Substitutions in a nanobody designed against acylphosphatase

The target was acylphosphatase: MSDRIRAHVYVSGRVQGVYYRANTRDTARERDIDGWVRNLDDGRVEAVFEGPREAVESMVGWCHTGSPKARVESVDAAYDDPEGVDGFEIRR

The starting nanobody, numbered sequentially like the target, was: AVQLQASGGGFVQPGGSLRLSCAASGFTVSDATMNWFRQAPGKEREFVSEITRHLGSTYYADSVKGRFTISRDNSKNTVYLQMNSLRAEDTATYYCAKLDLGSGGYRSRLYWGQGTQVTVSS

Here is the predicted structure of the unmutated complex.
């Protein structure tokens, strides 16, 4: 199997304190995407998504919306080979 | 020159149906992940539906699952949103968008054009 990829994502804007991480986790789990999401000290959100290419690309697109109260200003993504993350969790 | 033209909006009674169209030029719709968003007065723009490039996997907001269907017709380079069982809370301007994923440190972007108004009322 086949066309799995990893996306490493940074999200800027009003993205902390608005349930962004929880919505990311719930959406990723619903779509069977592995990875993690965390808040950065500089106010950004950092995430990793691993899974089938099209599903990972969809998660990067989803980051432009995030949670209902988020105001996303930018989404920066880099793509690489999977590292084998299992499950999706909020991290520190 | 990417251009997206959303159309098909109108007035409809609760329980009715509409089909929105998004005609694209400057790119092939099957090579892009395409989205529908909507924005009601006084609210933030919200995700409605997505069809992924190539494979055409579909995703829906919970509020529209089972009622809305996204599809595409590659021969017409057009994406559709079939909206059934419409409710008053579906009243919004609907926007079609193209996802540019970015790569190599370049920023991901959504591109969209003018929206089409959907009004659901008695």

All structures and outcomes here came from computational prediction, and no affinity was measured.

The first mutant was R53->N + G102->L, with the starting design as the reference. In the binder, R53 in CDR2 formed a salt bridge with target E57, while G102 in CDR3 only grazed target Y79. The mutant scored below the reference. It could not be placed reliably on the target, so its contacts were unknown. Asparagine is shorter than arginine and uncharged, making loss of the bridge a plausible cause, although replacing a flexible glycine could also have mattered.

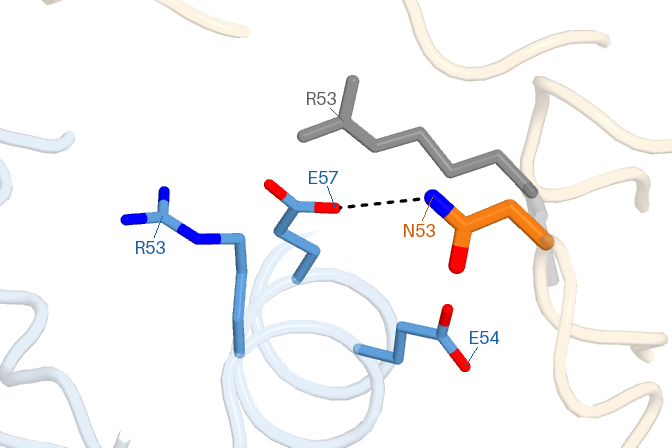
Binder R53->N near target R53, E54 and E57, with the old side chain gray, the new one orange and target residues blue. Here and below, any dashes link polar atoms that lie close in one sampled model; the discussion ignores those that don't recur across predictions.

R53->F + Y59->R changed the same arginine together with a CDR2 tyrosine that lay against target R31 and S58. Predicted affinity was lower, and no dependable structure emerged. Phenylalanine cannot form a salt bridge with target E57, and the new arginine might have been repelled by target R31.

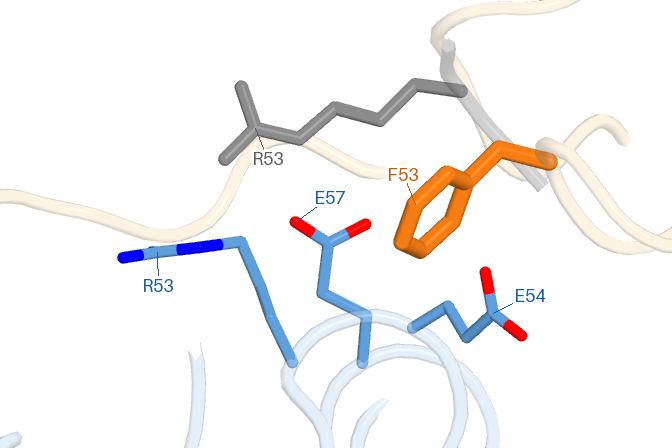
Binder R53->F beside target R53, E54 and E57.

L99->P + S108->N altered CDR3. Binder L99 rested on target G61, while S108 hydrogen-bonded to target H64 and met target V75 through packing and a backbone-to-backbone hydrogen bond. The pair was predicted to impair binding. The new arrangement was uncertain, but proline may have distorted the loop, or asparagine may have fitted poorly where the backbones met.

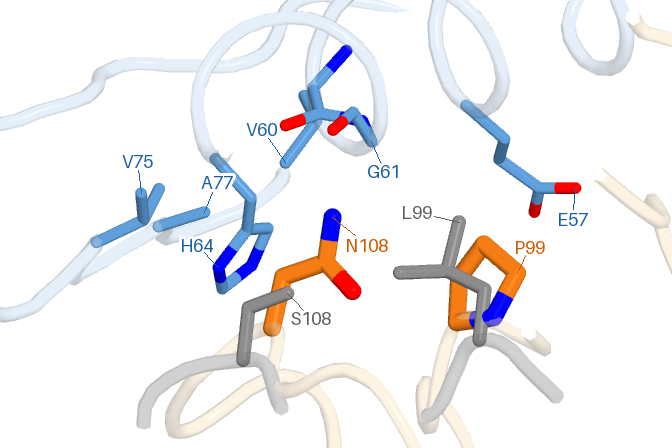
Binder L99->P + S108->N with target E57, V60, G61, H64, V75 and A77.

S108->T + R109->T replaced that serine, the partner of target H64 and V75, and a neighbouring arginine that only brushed H64. The combination was predicted to be neutral and was not kept. Binder T108 retained hydrogen bonds to both target residues, added another to the V75 backbone and packed against target V60. Threonine's hydroxyl apparently did the work of serine's, though the extra contacts brought no net gain.

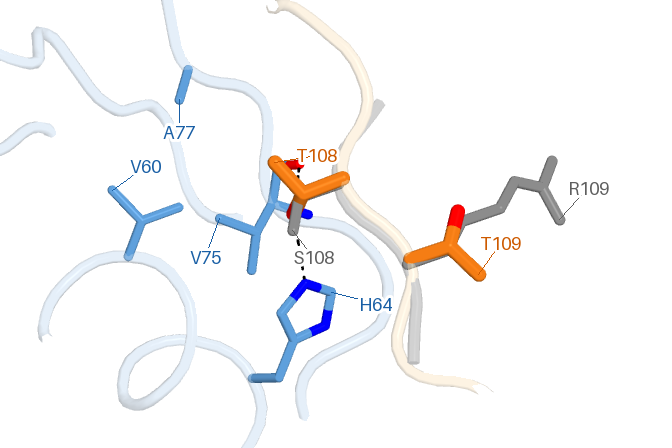
Binder S108->T + R109->T with target V60, H64, V75 and A77.

In L55->V + R109->S, the CDR2 leucine had packed against target E54, and the arginine had lain at the fringe of target H64. Predicted affinity was about the same, so the reference stayed. Valine still met E54 and serine still skimmed H64, suggesting that shorter side chains could do much the same job.

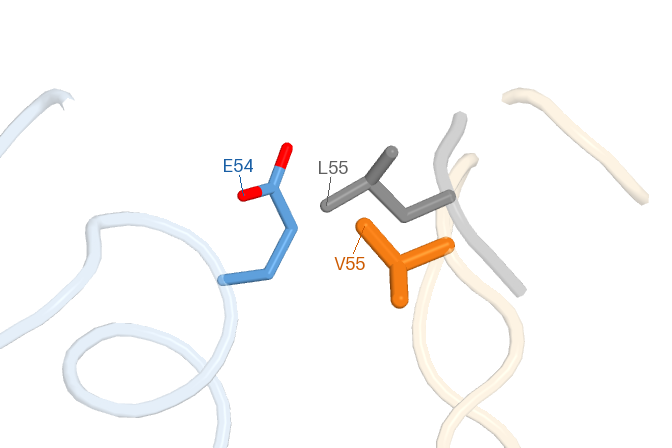
Binder L55->V beside target E54.

L55->T + R109->S changed the same two contacts with target E54 and H64. This mutant scored above the starting design and became the reference. Binder T55 packed against E54, and S109 stayed marginal. Only threonine in place of valine distinguished it from the preceding mutant. At this side-chain size, a hydroxyl may have suited the acidic surroundings better than a methyl, but no new hydrogen bond from T55 appeared to confirm that.

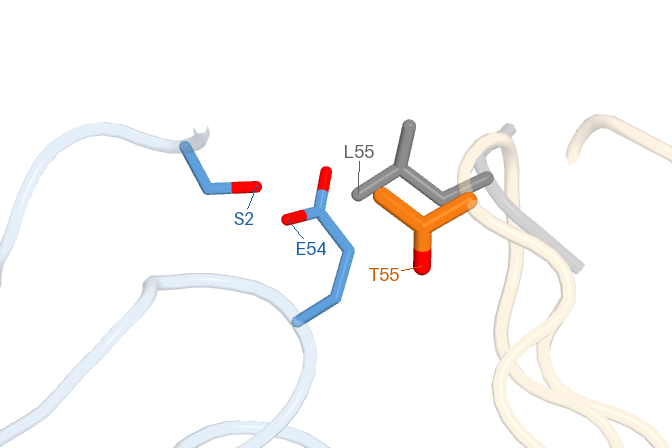
Binder L55->T with target S2 and E54.

R53->K + Y59->A replaced the binder's salt-bridge partner for target E57 and the ring lying against target R31. The modelled interaction became much weaker, with no trustworthy placement of the nanobody. Keeping a positive charge was therefore not enough in this pair. Lysine may have lacked arginine's reach and hydrogen-bonding geometry, alanine may have left R31 uncovered, or both.

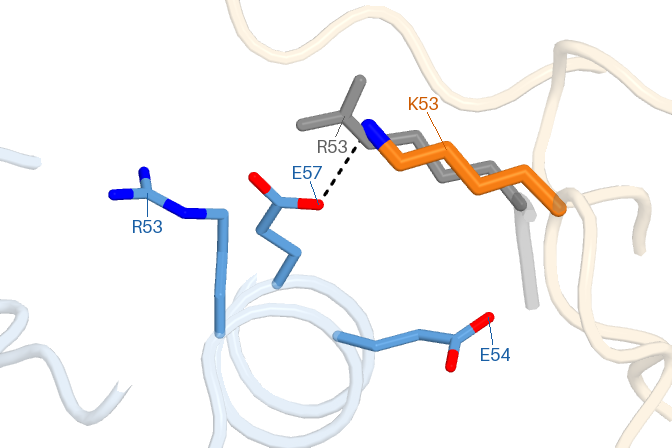
Binder R53->K near target R53, E54 and E57.

T52->S + T55->L trimmed a CDR2 threonine that lightly touched target E54 and S58, and returned leucine to a position packed against E54. The substitutions were predicted to be deleterious, and their contacts could not be established. Undoing the threonine at binder position 55 probably contributed, although the effect of serine could not be separated.

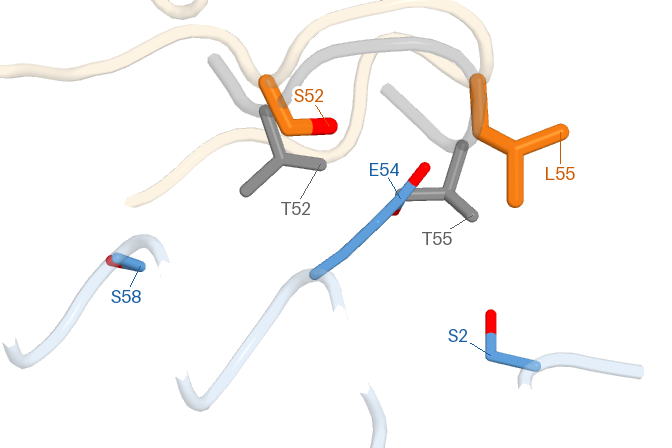
Binder T52->S + T55->L with target S2, E54 and S58.

R107->F + S108->L changed the part of CDR3 that ran along a target strand. Binder R107 lay against target S74 and formed a salt bridge with D76, while S108 hydrogen-bonded to target H64 and V75. Predicted affinity was far lower. No reliable complex was obtained, but two bulky hydrophobic side chains could supply neither the charge nor the hydroxyl, and might have crowded the paired backbones.

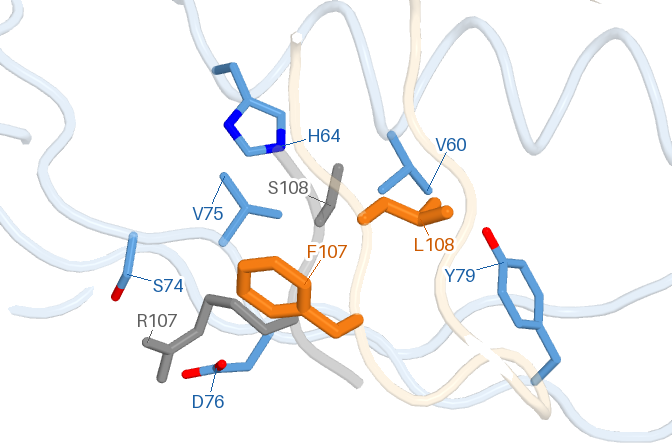
Binder R107->F + S108->L with target V60, H64, S74, V75, D76 and Y79.

In T52->N + L110->F, the threonine had made only glancing contact with target E54 and S58, and the CDR3 leucine had rested on target H64. The pair was predicted to improve binding and was carried forward alongside T55 and S109. Binder N52 now packed against E54, and F110 against H64. Closer contact in CDR2 or an aromatic ring beside the histidine could have explained the gain. Elsewhere, binder D62 was no longer close to the similarly charged target E30, although binder R53 came near target R53.

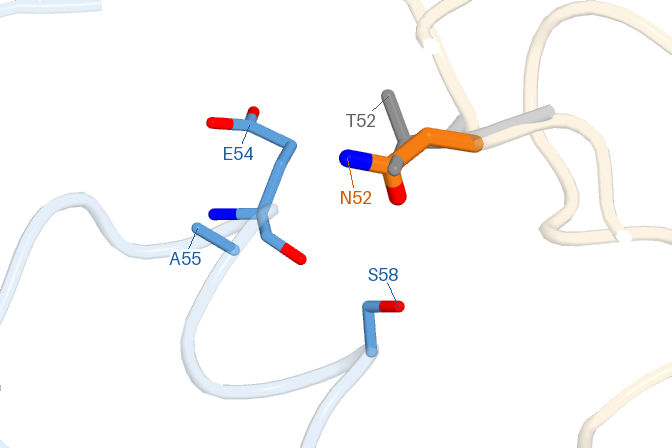
Binder T52->N with target E54, A55 and S58.

Y106->F + R107->N altered a CDR3 tyrosine that skimmed target D76 and A77, and the arginine that engaged target S74 and D76. The mutant scored far below the new reference, and its position on the target was unresolved. Both mutants lacking binder R107 had now fared badly, which pointed to the salt bridge with D76, though a role for the tyrosine hydroxyl remained possible.

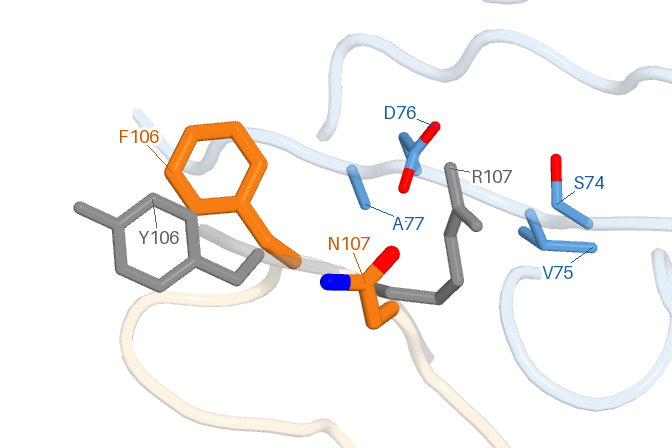
Binder Y106->F + R107->N with target S74, V75, D76 and A77.

T55->F + Y59->D replaced the CDR2 residues that packed against target E54 and R31, respectively. It was predicted to be strongly deleterious. Without a credible bound structure the cause could only be inferred. Aspartate might seem a natural partner for target R31, but it lacks the broad face that tyrosine can lay against an arginine. The phenylalanine's own effect could not be read from this pair.

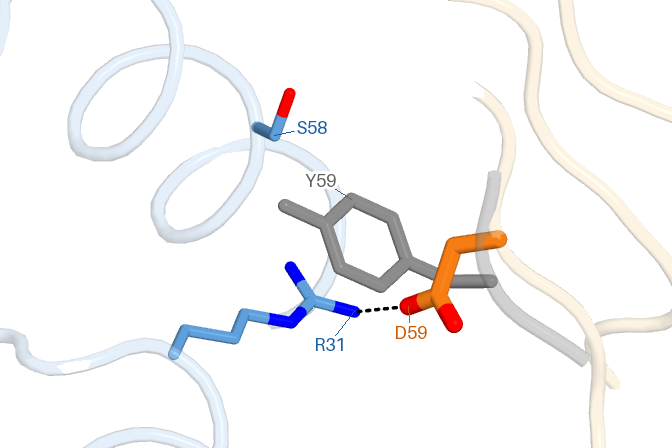
Binder Y59->D beside target R31 and S58.

R53->I + S109->T removed the binder arginine that bridged to target E57 while sitting near target R53, and changed a serine in slight contact with target H64. Predicted affinity fell far below that of the reference, and the geometry was uncertain. Threonine at binder position 109 had been tolerated in an earlier pair, so isoleucine was the likelier cause. Any relief of charge repulsion seemed too small to repay losing the bridge.

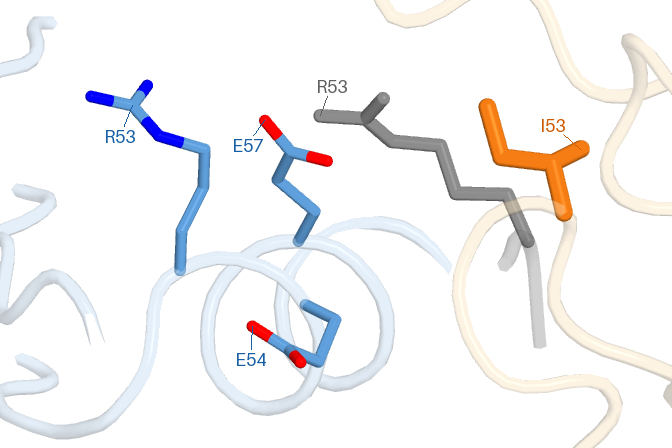
Binder R53->I with target R53, E54 and E57.

E50->T + L101->I involved two loops. Binder E50 in CDR2 hydrogen-bonded to and packed against target S58, and L101 in CDR3 lay on target E57 and V60. The pair was predicted to impair binding severely. No convincing placement was found, but threonine may have been too short to reach S58, and isoleucine's branch near the backbone may have fitted the target helix poorly.

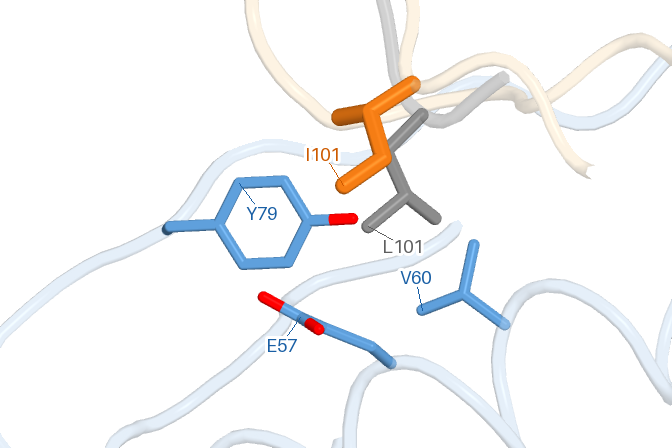
Binder L101->I, laid onto the earlier design's pose, with target E57, V60 and Y79.

E50->T + Y59->D changed the binder's hydrogen-bond partner for target S58 and its packing partner for target R31. The modelled interaction was far weaker, and the new contacts could not be assigned. Each substitution had now appeared in two unfavourable pairs, consistent with a need for glutamate's reach and tyrosine's ring, although neither was tested alone.

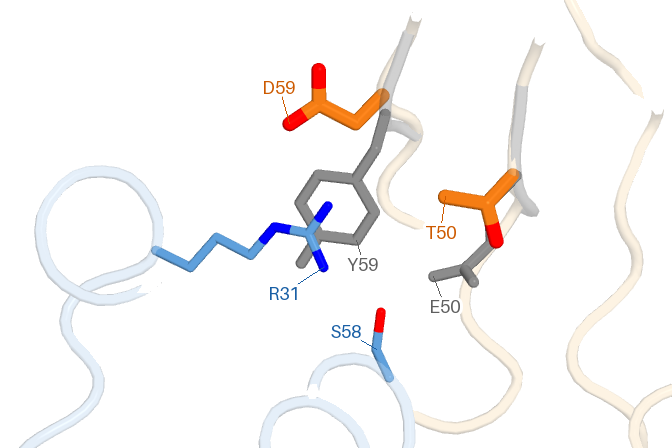
Binder E50->T + Y59->D, laid onto the earlier design's pose, with target R31 and S58.

N52->V + T55->F replaced two polar CDR2 residues that both packed against target E54. Predicted affinity was much higher, and this mutant became the reference. Binder V52 and F55 both kept the packing, while binder H54 gained a hydrogen bond to E54 and binder R107 added packing against target D76. The nonpolar pair may have covered the glutamate's carbon chain while leaving its carboxylate free for the histidine, though neither substitution could be credited alone. The result also suggested that aspartate had been the main liability in T55->F + Y59->D.

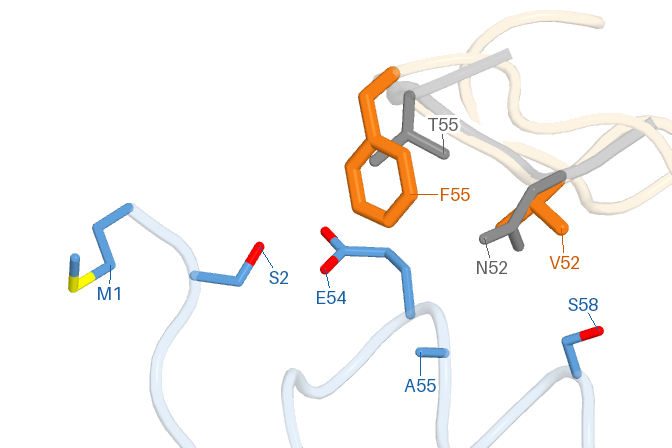
Binder N52->V + T55->F with target M1, S2, E54, A55 and S58.

F55->Y + S109->L added a hydroxyl to the ring resting on target E54 and enlarged the residue that grazed target H64. The mutant scored below the reference. Binder Y55 kept the packing and gained a hydrogen bond to the backbone of target A55, while L109 remained peripheral, so the contacts did not explain the loss. Stripping water from the hydroxyl or exposing a leucine might have cost more than the new bond returned.

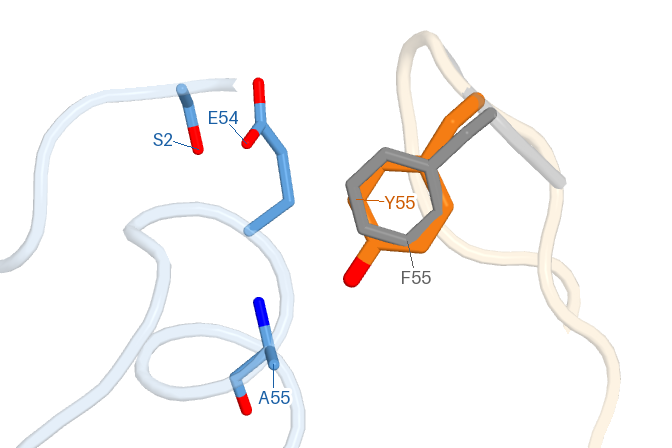
Binder F55->Y with target S2, E54 and A55.

The best design was the one obtained with N52->V + T55->F. It scored far above the start, had a confidently predicted interface, and differed from the start by T52->V + L55->F + R109->S + L110->F.

Its sequence was: AVQLQASGGGFVQPGGSLRLSCAASGFTVSDATMNWFRQAPGKEREFVSEIVRHFGSTYYADSVKGRFTISRDNSKNTVYLQMNSLRAEDTATYYCAKLDLGSGGYRSSFYWGQGTQVTVSS

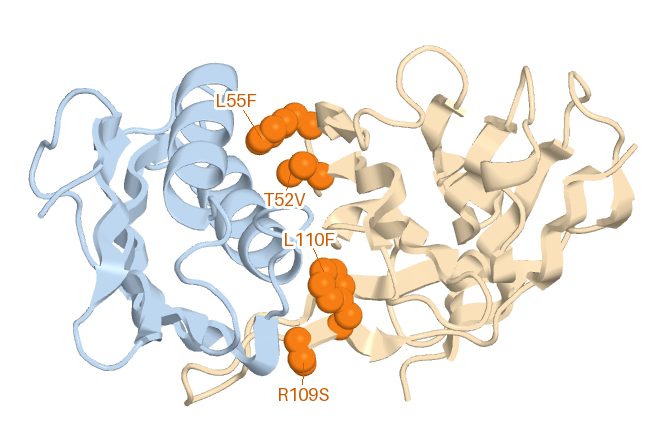
The whole final complex, with the target pale blue, the binder pale orange and side chains that differ from the start as orange spheres.

Along the target helix, the predictions favoured nonpolar packing around E54 from binder V52 and F55, with a hydrogen bond from binder H54. They also favoured keeping binder R53 for its salt bridge to target E57, E50 for its hydrogen bond to target S58, and the ring of Y59 against target R31. Binder L99, L101 and F110 supplied hydrophobic cover for target E57, V60, G61 and H64, and framework residues E44 and F47 rested on target R71 and T65.

Along the target strand, the preferred design had binder R107 opposite target D76 and paired the backbones of binder Y106 and S108 with target A77 and V75. A small hydroxyl-bearing side chain at binder position 108 appeared to suit target H64, whereas position 109 made little contact. The predictions argued against replacing the binder arginine at 53 or 107, shortening E50, removing the Y59 ring, or putting asparagine or leucine at 108. Because every mutant carried two substitutions, these preferences were best supported where different pairs agreed.